# Editing a minibinder against a DUF1499 domain-containing protein

The target, a DUF1499 domain-containing protein from Gammaproteobacteria: MQADSDELPCPESPNCVSSLVSGKQNISPLYFNDTDNSQIKERLVNTLQSWPNAEVISSNEQVVITVFTTPWLKFKDDLILIIRPDGRVDVRSSSRIGYYDFGANRRRVELLRATLTPVQ

The starting minibinder, 80 residues long: MKFLKKFFSKKEYINIKILLSDFEYYEENDGEAPEDFNEEIFSKINEFLLKEIKKYAEMPGKKGLKKQIKLLKEYIKAME

Structure prediction before any mutation:
Amino acid sequence: MQADSDELPCPESPNCVSSLVSGKQNISPLYFNDTDNSQIKERLVNTLQSWPNAEVISSNEQVVITVFTTPWLKFKDDLILIIRPDGRVDVRSSSRIGYYDFGANRRRVELLRATLTPVQ
Amino acid sequence: MKFLKKFFSKKEYINIKILLSDFEYYEENDGEAPEDFNEEIFSKINEFLLKEIKKYAEMPGKKGLKKQIKLLKEYIKAME
Repeated sequence: MQADSDELPCPESPNCVSSLVSGKQNISPLYFNDTDNSQIKERLVNTLQSWPNAEVISSNEQVVITVFTTPWLKFKDDLILIIRPDGRVDVRSSSRIGYYDFGANRRRVELLRATLTPVQ
Repeated sequence: MKFLKKFFSKKEYINIKILLSDFEYYEENDGEAPEDFNEEIFSKINEFLLKEIKKYAEMPGKKGLKKQIKLLKEYIKAME
């Protein structure tokens, strides 16, 4: 089932990526073999909690929200994950301030994908 | 400008040139970082320059990056 792009919008600035927008800011969602949302949530949270600059601030079987602090410039970036019933996880990673993120938001999502979903 | 040269090592000069190249690429490509960009570069420049870079990075819109590029060019010019 297709998600509404209004759920995870990006402003025009390049410091935002979303699986629900088109164009330069688009990024692929995560895909899990397992359709059990509780298991997907646990895997997401366990991985994110192990990352040194990440703080999971809210989580349930539908949504996981994590705040990142970048190591040298100390920017706060928000990672929002929406867990769909079919094992798709829609994602948005975005900086709270500024305009340019030097690719940090995209790299973060791709690292998460590589860590958790090496095979669909 | 010549007094700035006294405070920068040859290695730091090289790192500032790398950072300038990366920022110019980012400006020209409006939202795409160079594939080889590594944030660790920020640990390889002096703290005063880093503070100014951070200050401009917090600015809304495209002005911050333009100011960062100008700042880096001024540092390089002072060291040459």

The site is mostly loops rich in aromatic and hydrophobic residues. One stretch of the target presents W72 and L73, with F75 on the adjoining strand, and meets binder helices 2 and 3. Another presents I97, Y99, Y100 and F102, and meets binder helices 1, 3 and 4 and the loop after helix 1. All structures and changes in binding here are predictions, not measurements.

## 1. G61→A

G61→A ranks far worse than the starting design, our first running best. The binder's G61 sits in a loop and just grazes target Y99, while the alanine candidate cannot be placed reliably on the target. The turn may need backbone angles that favor glycine, or it may lack room for a methyl group.

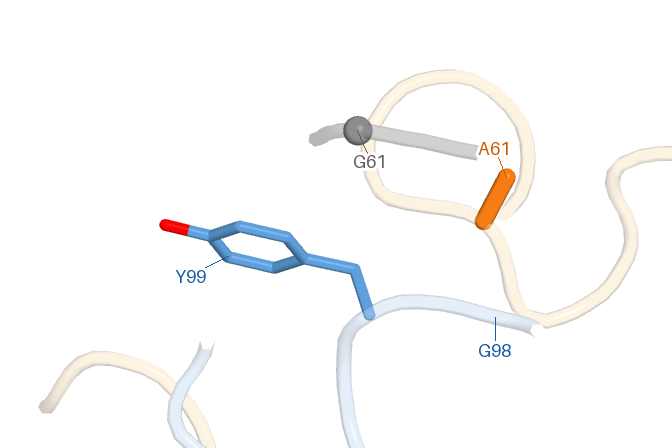
G61→A laid onto the earlier pose, with the old residue gray, the new one orange and target G98 and Y99 blue. Each close-up shows one of several predicted models, with close polar atoms joined by dashes; the description keeps to bonds found in a majority of the models.

## 2. A33→D

A33→D underperforms in silico. Alanine in this binder loop rests against target F102, and with aspartate the binding mode becomes uncertain. A likely cause is the cost of stripping water from a carboxylate beside a nonpolar ring.

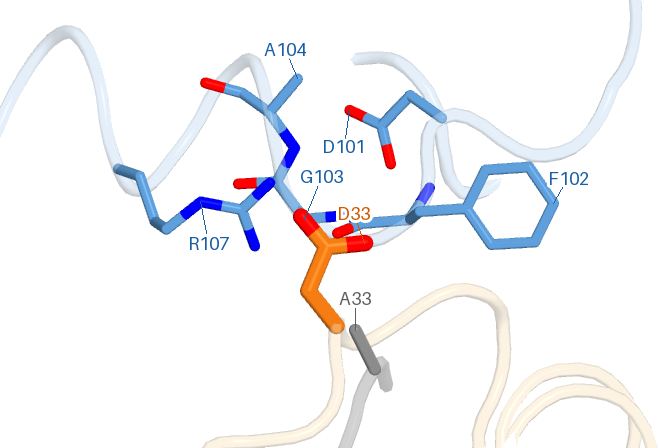
A33→D overlaid on the earlier pose, near target D101, F102 and R107.

## 3. D30→Y

With D30→Y, the modelled interaction gets much weaker. The binder's loop aspartate lies at the edge of contact with target K24, and tyrosine yields no dependable complex. Even a loose pairing of opposite charges may matter, or the ring may be too bulky.

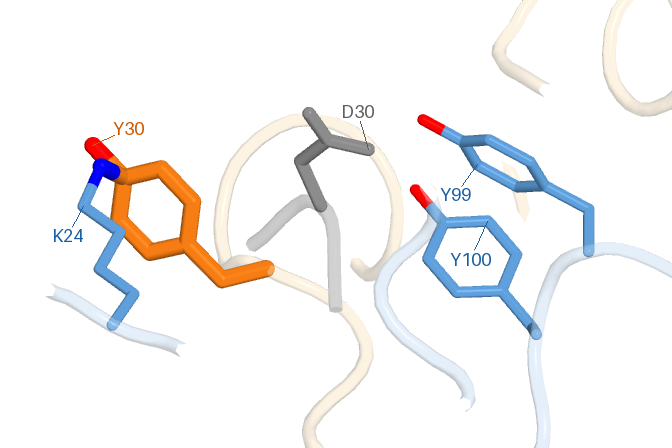
D30→Y with target K24, Y99 and Y100.

## 4. F23→M

F23→M ranks about level with the running best and is not kept. From binder helix 1, either side chain lies against target F102. Methionine is nonpolar but has no ring, which suggests this contact does not depend on aromatic stacking.

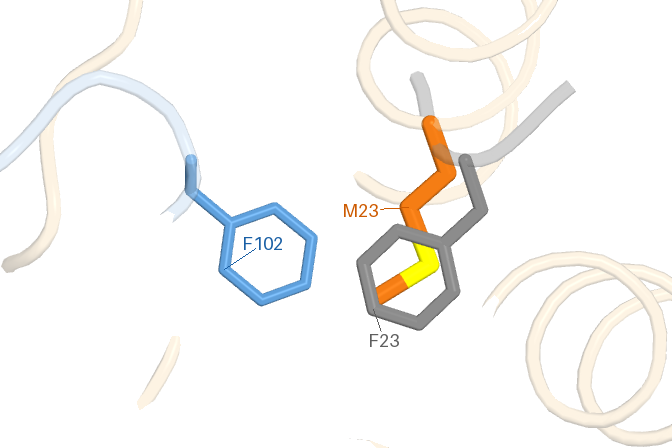
F23→M beside target F102.

## 5. F23→Q

F23→Q is computed to be highly unfavorable. Where phenylalanine meets target F102, glutamine leaves the binder without a convincing placement. Glutamine is close in size to the tolerated methionine, so its polar amide is the probable problem.

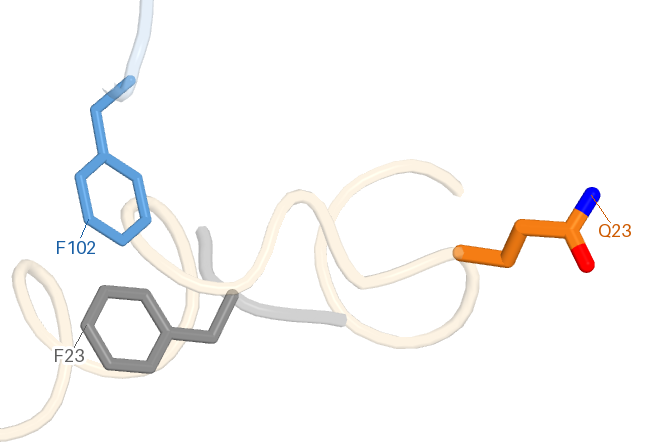
F23→Q superimposed on the earlier pose, beside target F102.

## 6. E32→D

E32→D leaves the ranking essentially unchanged, so glutamate stays. The binder's loop glutamate only brushes target K24, whereas aspartate forms a salt bridge with it. An ion pair competing with water often adds little, which may be the case here.

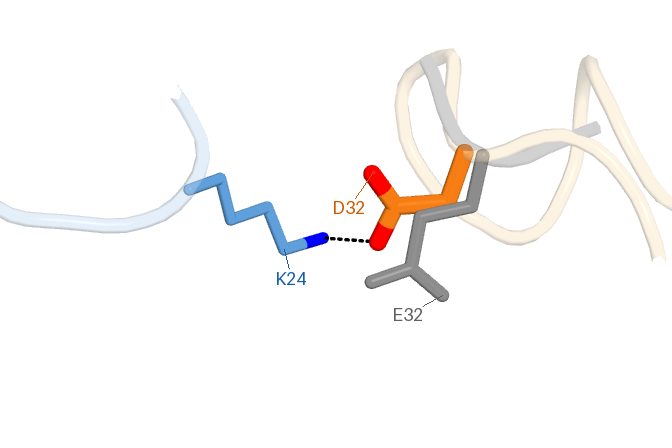
E32→D next to target K24.

## 7. D30→F

D30→F underperforms badly in silico. It removes the binder's carboxylate near target K24, and no trustworthy arrangement emerges. Since tyrosine fares similarly, the lost charge or the added bulk is a likelier cause than anything involving the hydroxyl.

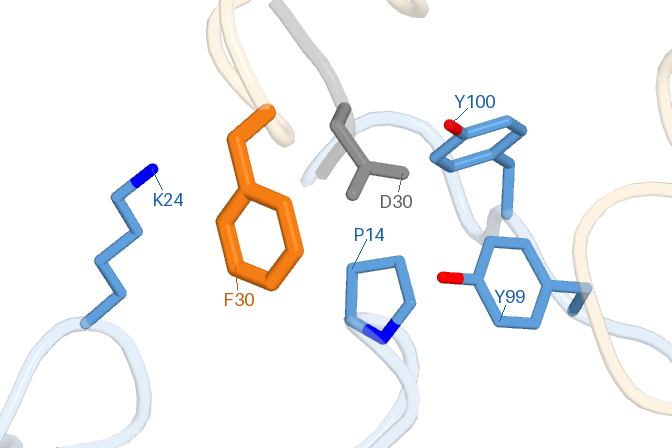
D30→F with target P14, K24, Y99 and Y100.

## 8. A57→G

A57→G ranks far below the running best. The alanine methyl on binder helix 3 sits against target F75, and without it the docking is unresolved. Glycine gives up nonpolar surface and tends to destabilize helices, so either effect could contribute.

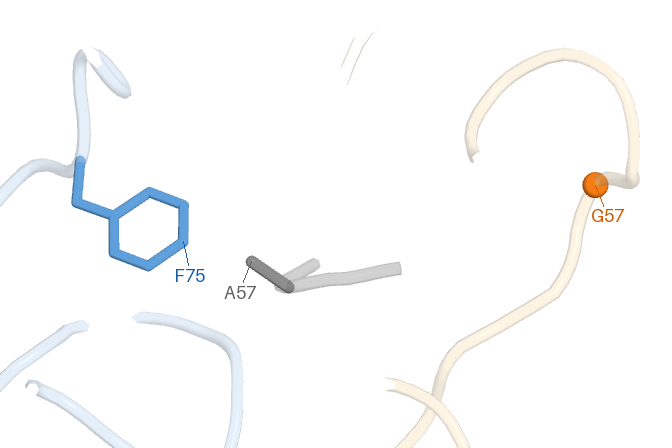
A57→G laid onto the earlier pose, beside target F75.

## 9. N29→R

N29→R makes the modelled interaction much weaker. The asparagine on binder helix 1 has only a glancing contact with target K24, and the arginine candidate has no well-defined position. Repulsion from that lysine is plausible, but the contacts do not establish it.

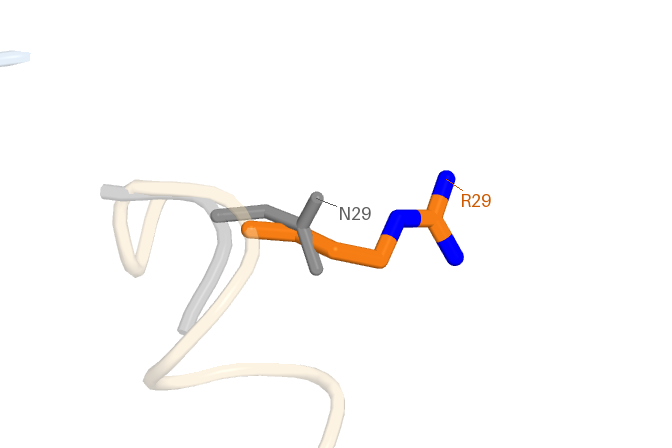
N29→R overlaid on the earlier pose, with no target residue close enough to draw.

## 10. K54→A

K54→A is computed to be roughly neutral and is not carried forward. Lysine on binder helix 3 leans on target L73, while alanine only skims L73 and F75. The long side chain and its charge appear dispensable, at least when the replacement suits a helix.

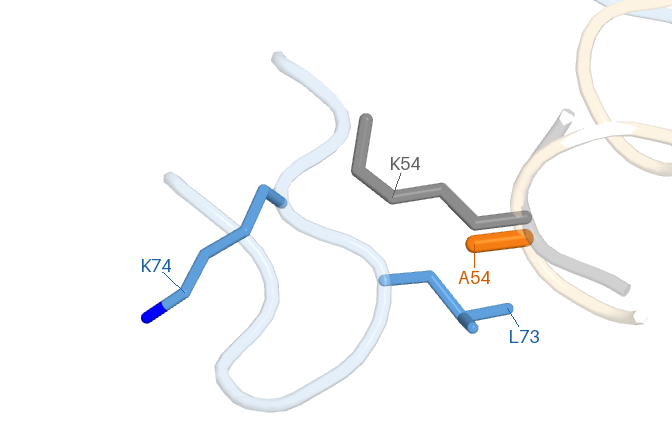
K54→A with target L73 and K74.

## 11. Y26→A

Y26→A outperforms the starting design in silico and becomes the running best. Tyrosine on binder helix 1 contacts target Y100 and F102, and hydrogen-bonds to D101 and to the backbone of D101 and F102. Alanine retains only the F102 contact, but binder G31 gains a backbone-to-backbone hydrogen bond with F102.

Removing the ring may let the binder loop settle more comfortably against the target. A side chain with many contacts can still be worth replacing.

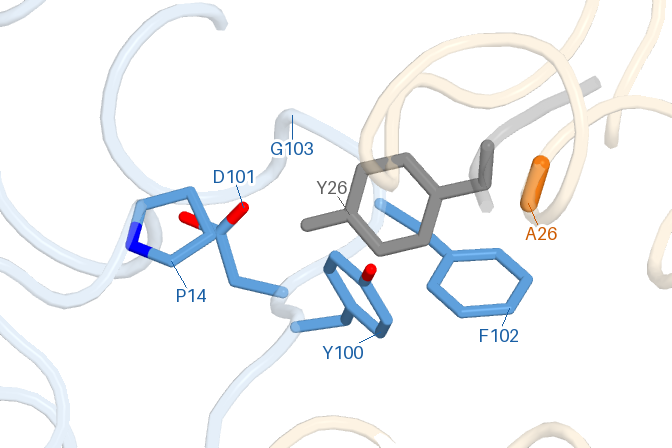
Y26→A with target P14, Y100, D101, F102 and G103.

## 12. D30→E

D30→E ranks worse than the running best, which now carries A26. In that design, binder D30 forms a salt bridge with target K24. Glutamate keeps the bridge and also lies along the lysine, while binder E39 picks up target P71.

These contacts do not explain the drop. Together with the aromatic edits, the result suggests that both negative charge and short reach matter here.

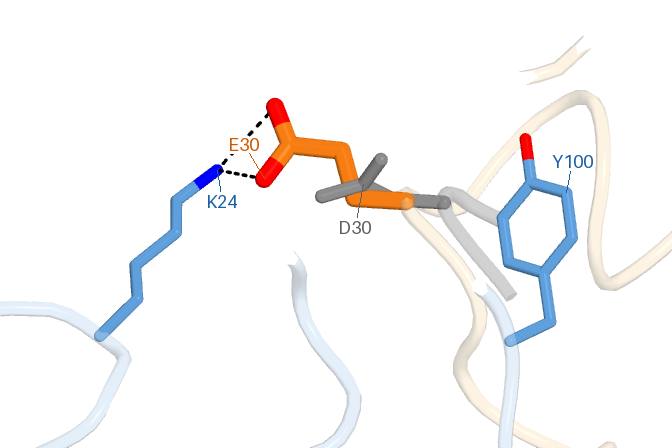
D30→E near target K24 and Y100.

## 13. K54→T

K54→T is computed to be strongly unfavorable. The binder's lysine touches target L73, but the threonine candidate cannot be positioned with any certainty. Losing lysine is unlikely to be the whole cause, since alanine is tolerated in the starting design. Threonine's β-branch may strain helix 3 or crowd its neighbors.

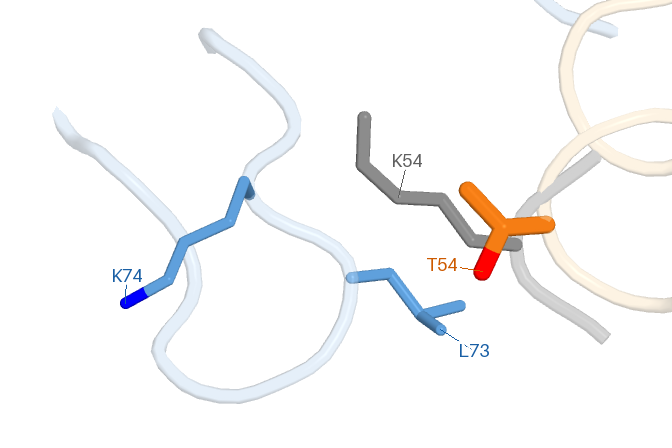
K54→T with target L73 and K74.

## 14. F37→M

With F37→M, the modelled interaction gets stronger, and the edit joins Y26→A in the running best. This binder loop position stays against target F102, and its backbone gains a hydrogen bond to target R107. Binder F23, A26 and A33 all pick up target Y100, while A26 leaves F102 and the G31 hydrogen bond disappears.

Flexible methionine may allow the loop to reseat around the target's rings. The G31 bond is apparently not essential.

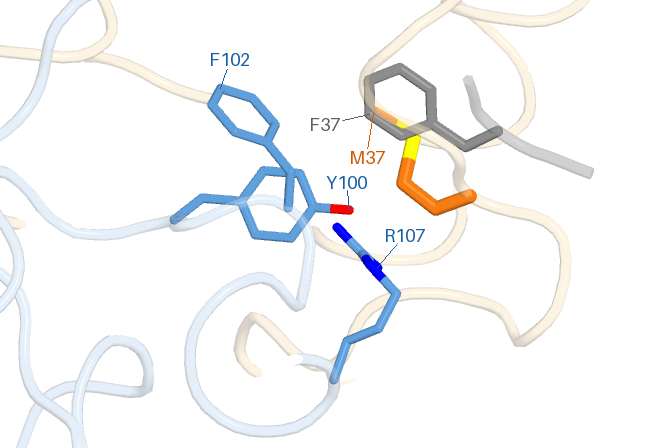
F37→M with target Y100, F102 and R107.

## 15. Q68→M

Q68→M ranks better and is added to the running best. Glutamine on binder helix 4 has no persistent contact with the target, whereas methionine reaches target F102. It probably extends the nonpolar pocket around that ring, echoing the preference for methionine over glutamine at binder position 23.

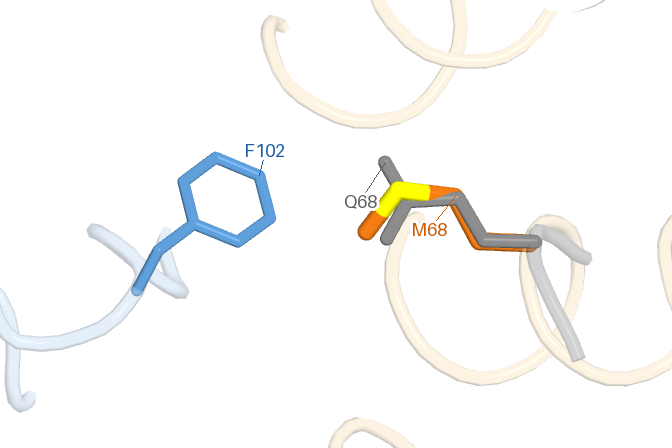
Q68→M beside target F102.

## 16. E39→Y

E39→Y underperforms by a wide margin in silico. In the running best, this glutamate on binder helix 2 rests against target W72 and F102 and forms a salt bridge with R107. Tyrosine contacts target F102, A104 and R107 and hydrogen-bonds to the backbone of F102, G103 and A104.

However, the salt bridge and W72 contact are gone, as is a hydrogen bond from binder K54 to the backbone of target L73. The new contacts seemingly cannot make up for those losses.

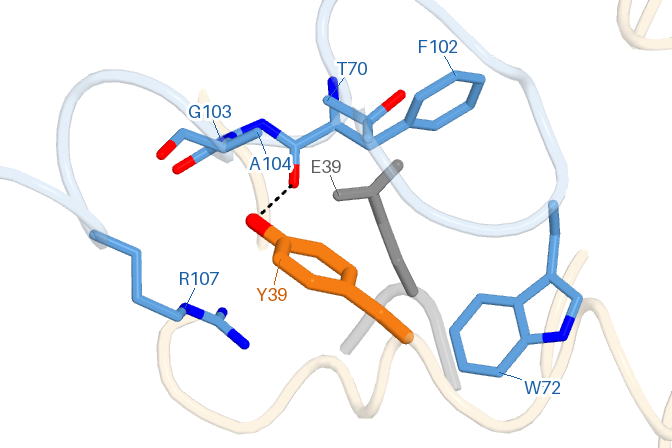
E39→Y with target W72, F102, G103, A104 and R107.

## The best design

The overall best carries Y26→A + F37→M + Q68→M. It ranks far better than the starting design, and its interface is predicted with confidence.

Its sequence: MKFLKKFFSKKEYINIKILLSDFEYAEENDGEAPEDMNEEIFSKINEFLLKEIKKYAEMPGKKGLKKMIKLLKEYIKAME

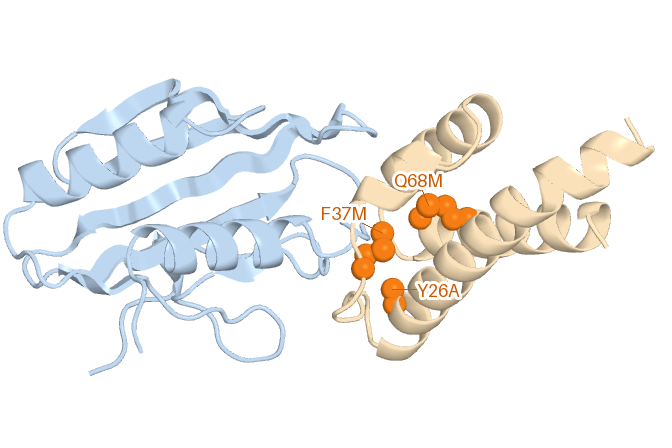
The final complex, with the target pale blue, the binder pale orange and the side chains that differ from the start as orange spheres.

## What this target wants from a binder

The predictions favor a nonpolar pocket around target F102, lined by binder F23, A33, M37, F42, A57 and M68. Methionine suits positions 37 and 68 and is tolerated at 23. Alanine is preferred to tyrosine at 26, where it joins binder F23, A33 and L65 against target Y100.

Binder helix 2 covers target W72, helix 3 meets L73, F75 and I97, and binder K62 meets target Y99, though most of these contacts are untested by edits. Among the charged contacts, the models favor a short acid at binder position 30 facing target K24, and glutamate at 39 facing target R107.

On the binder, the predictions argue against polar or charged side chains at 23 and 33, aromatic rings in place of D30 or E39, and arginine at 29. They also favor keeping glycine in the loop at 61, and avoiding threonine at 54 and glycine at 57 within helix 3.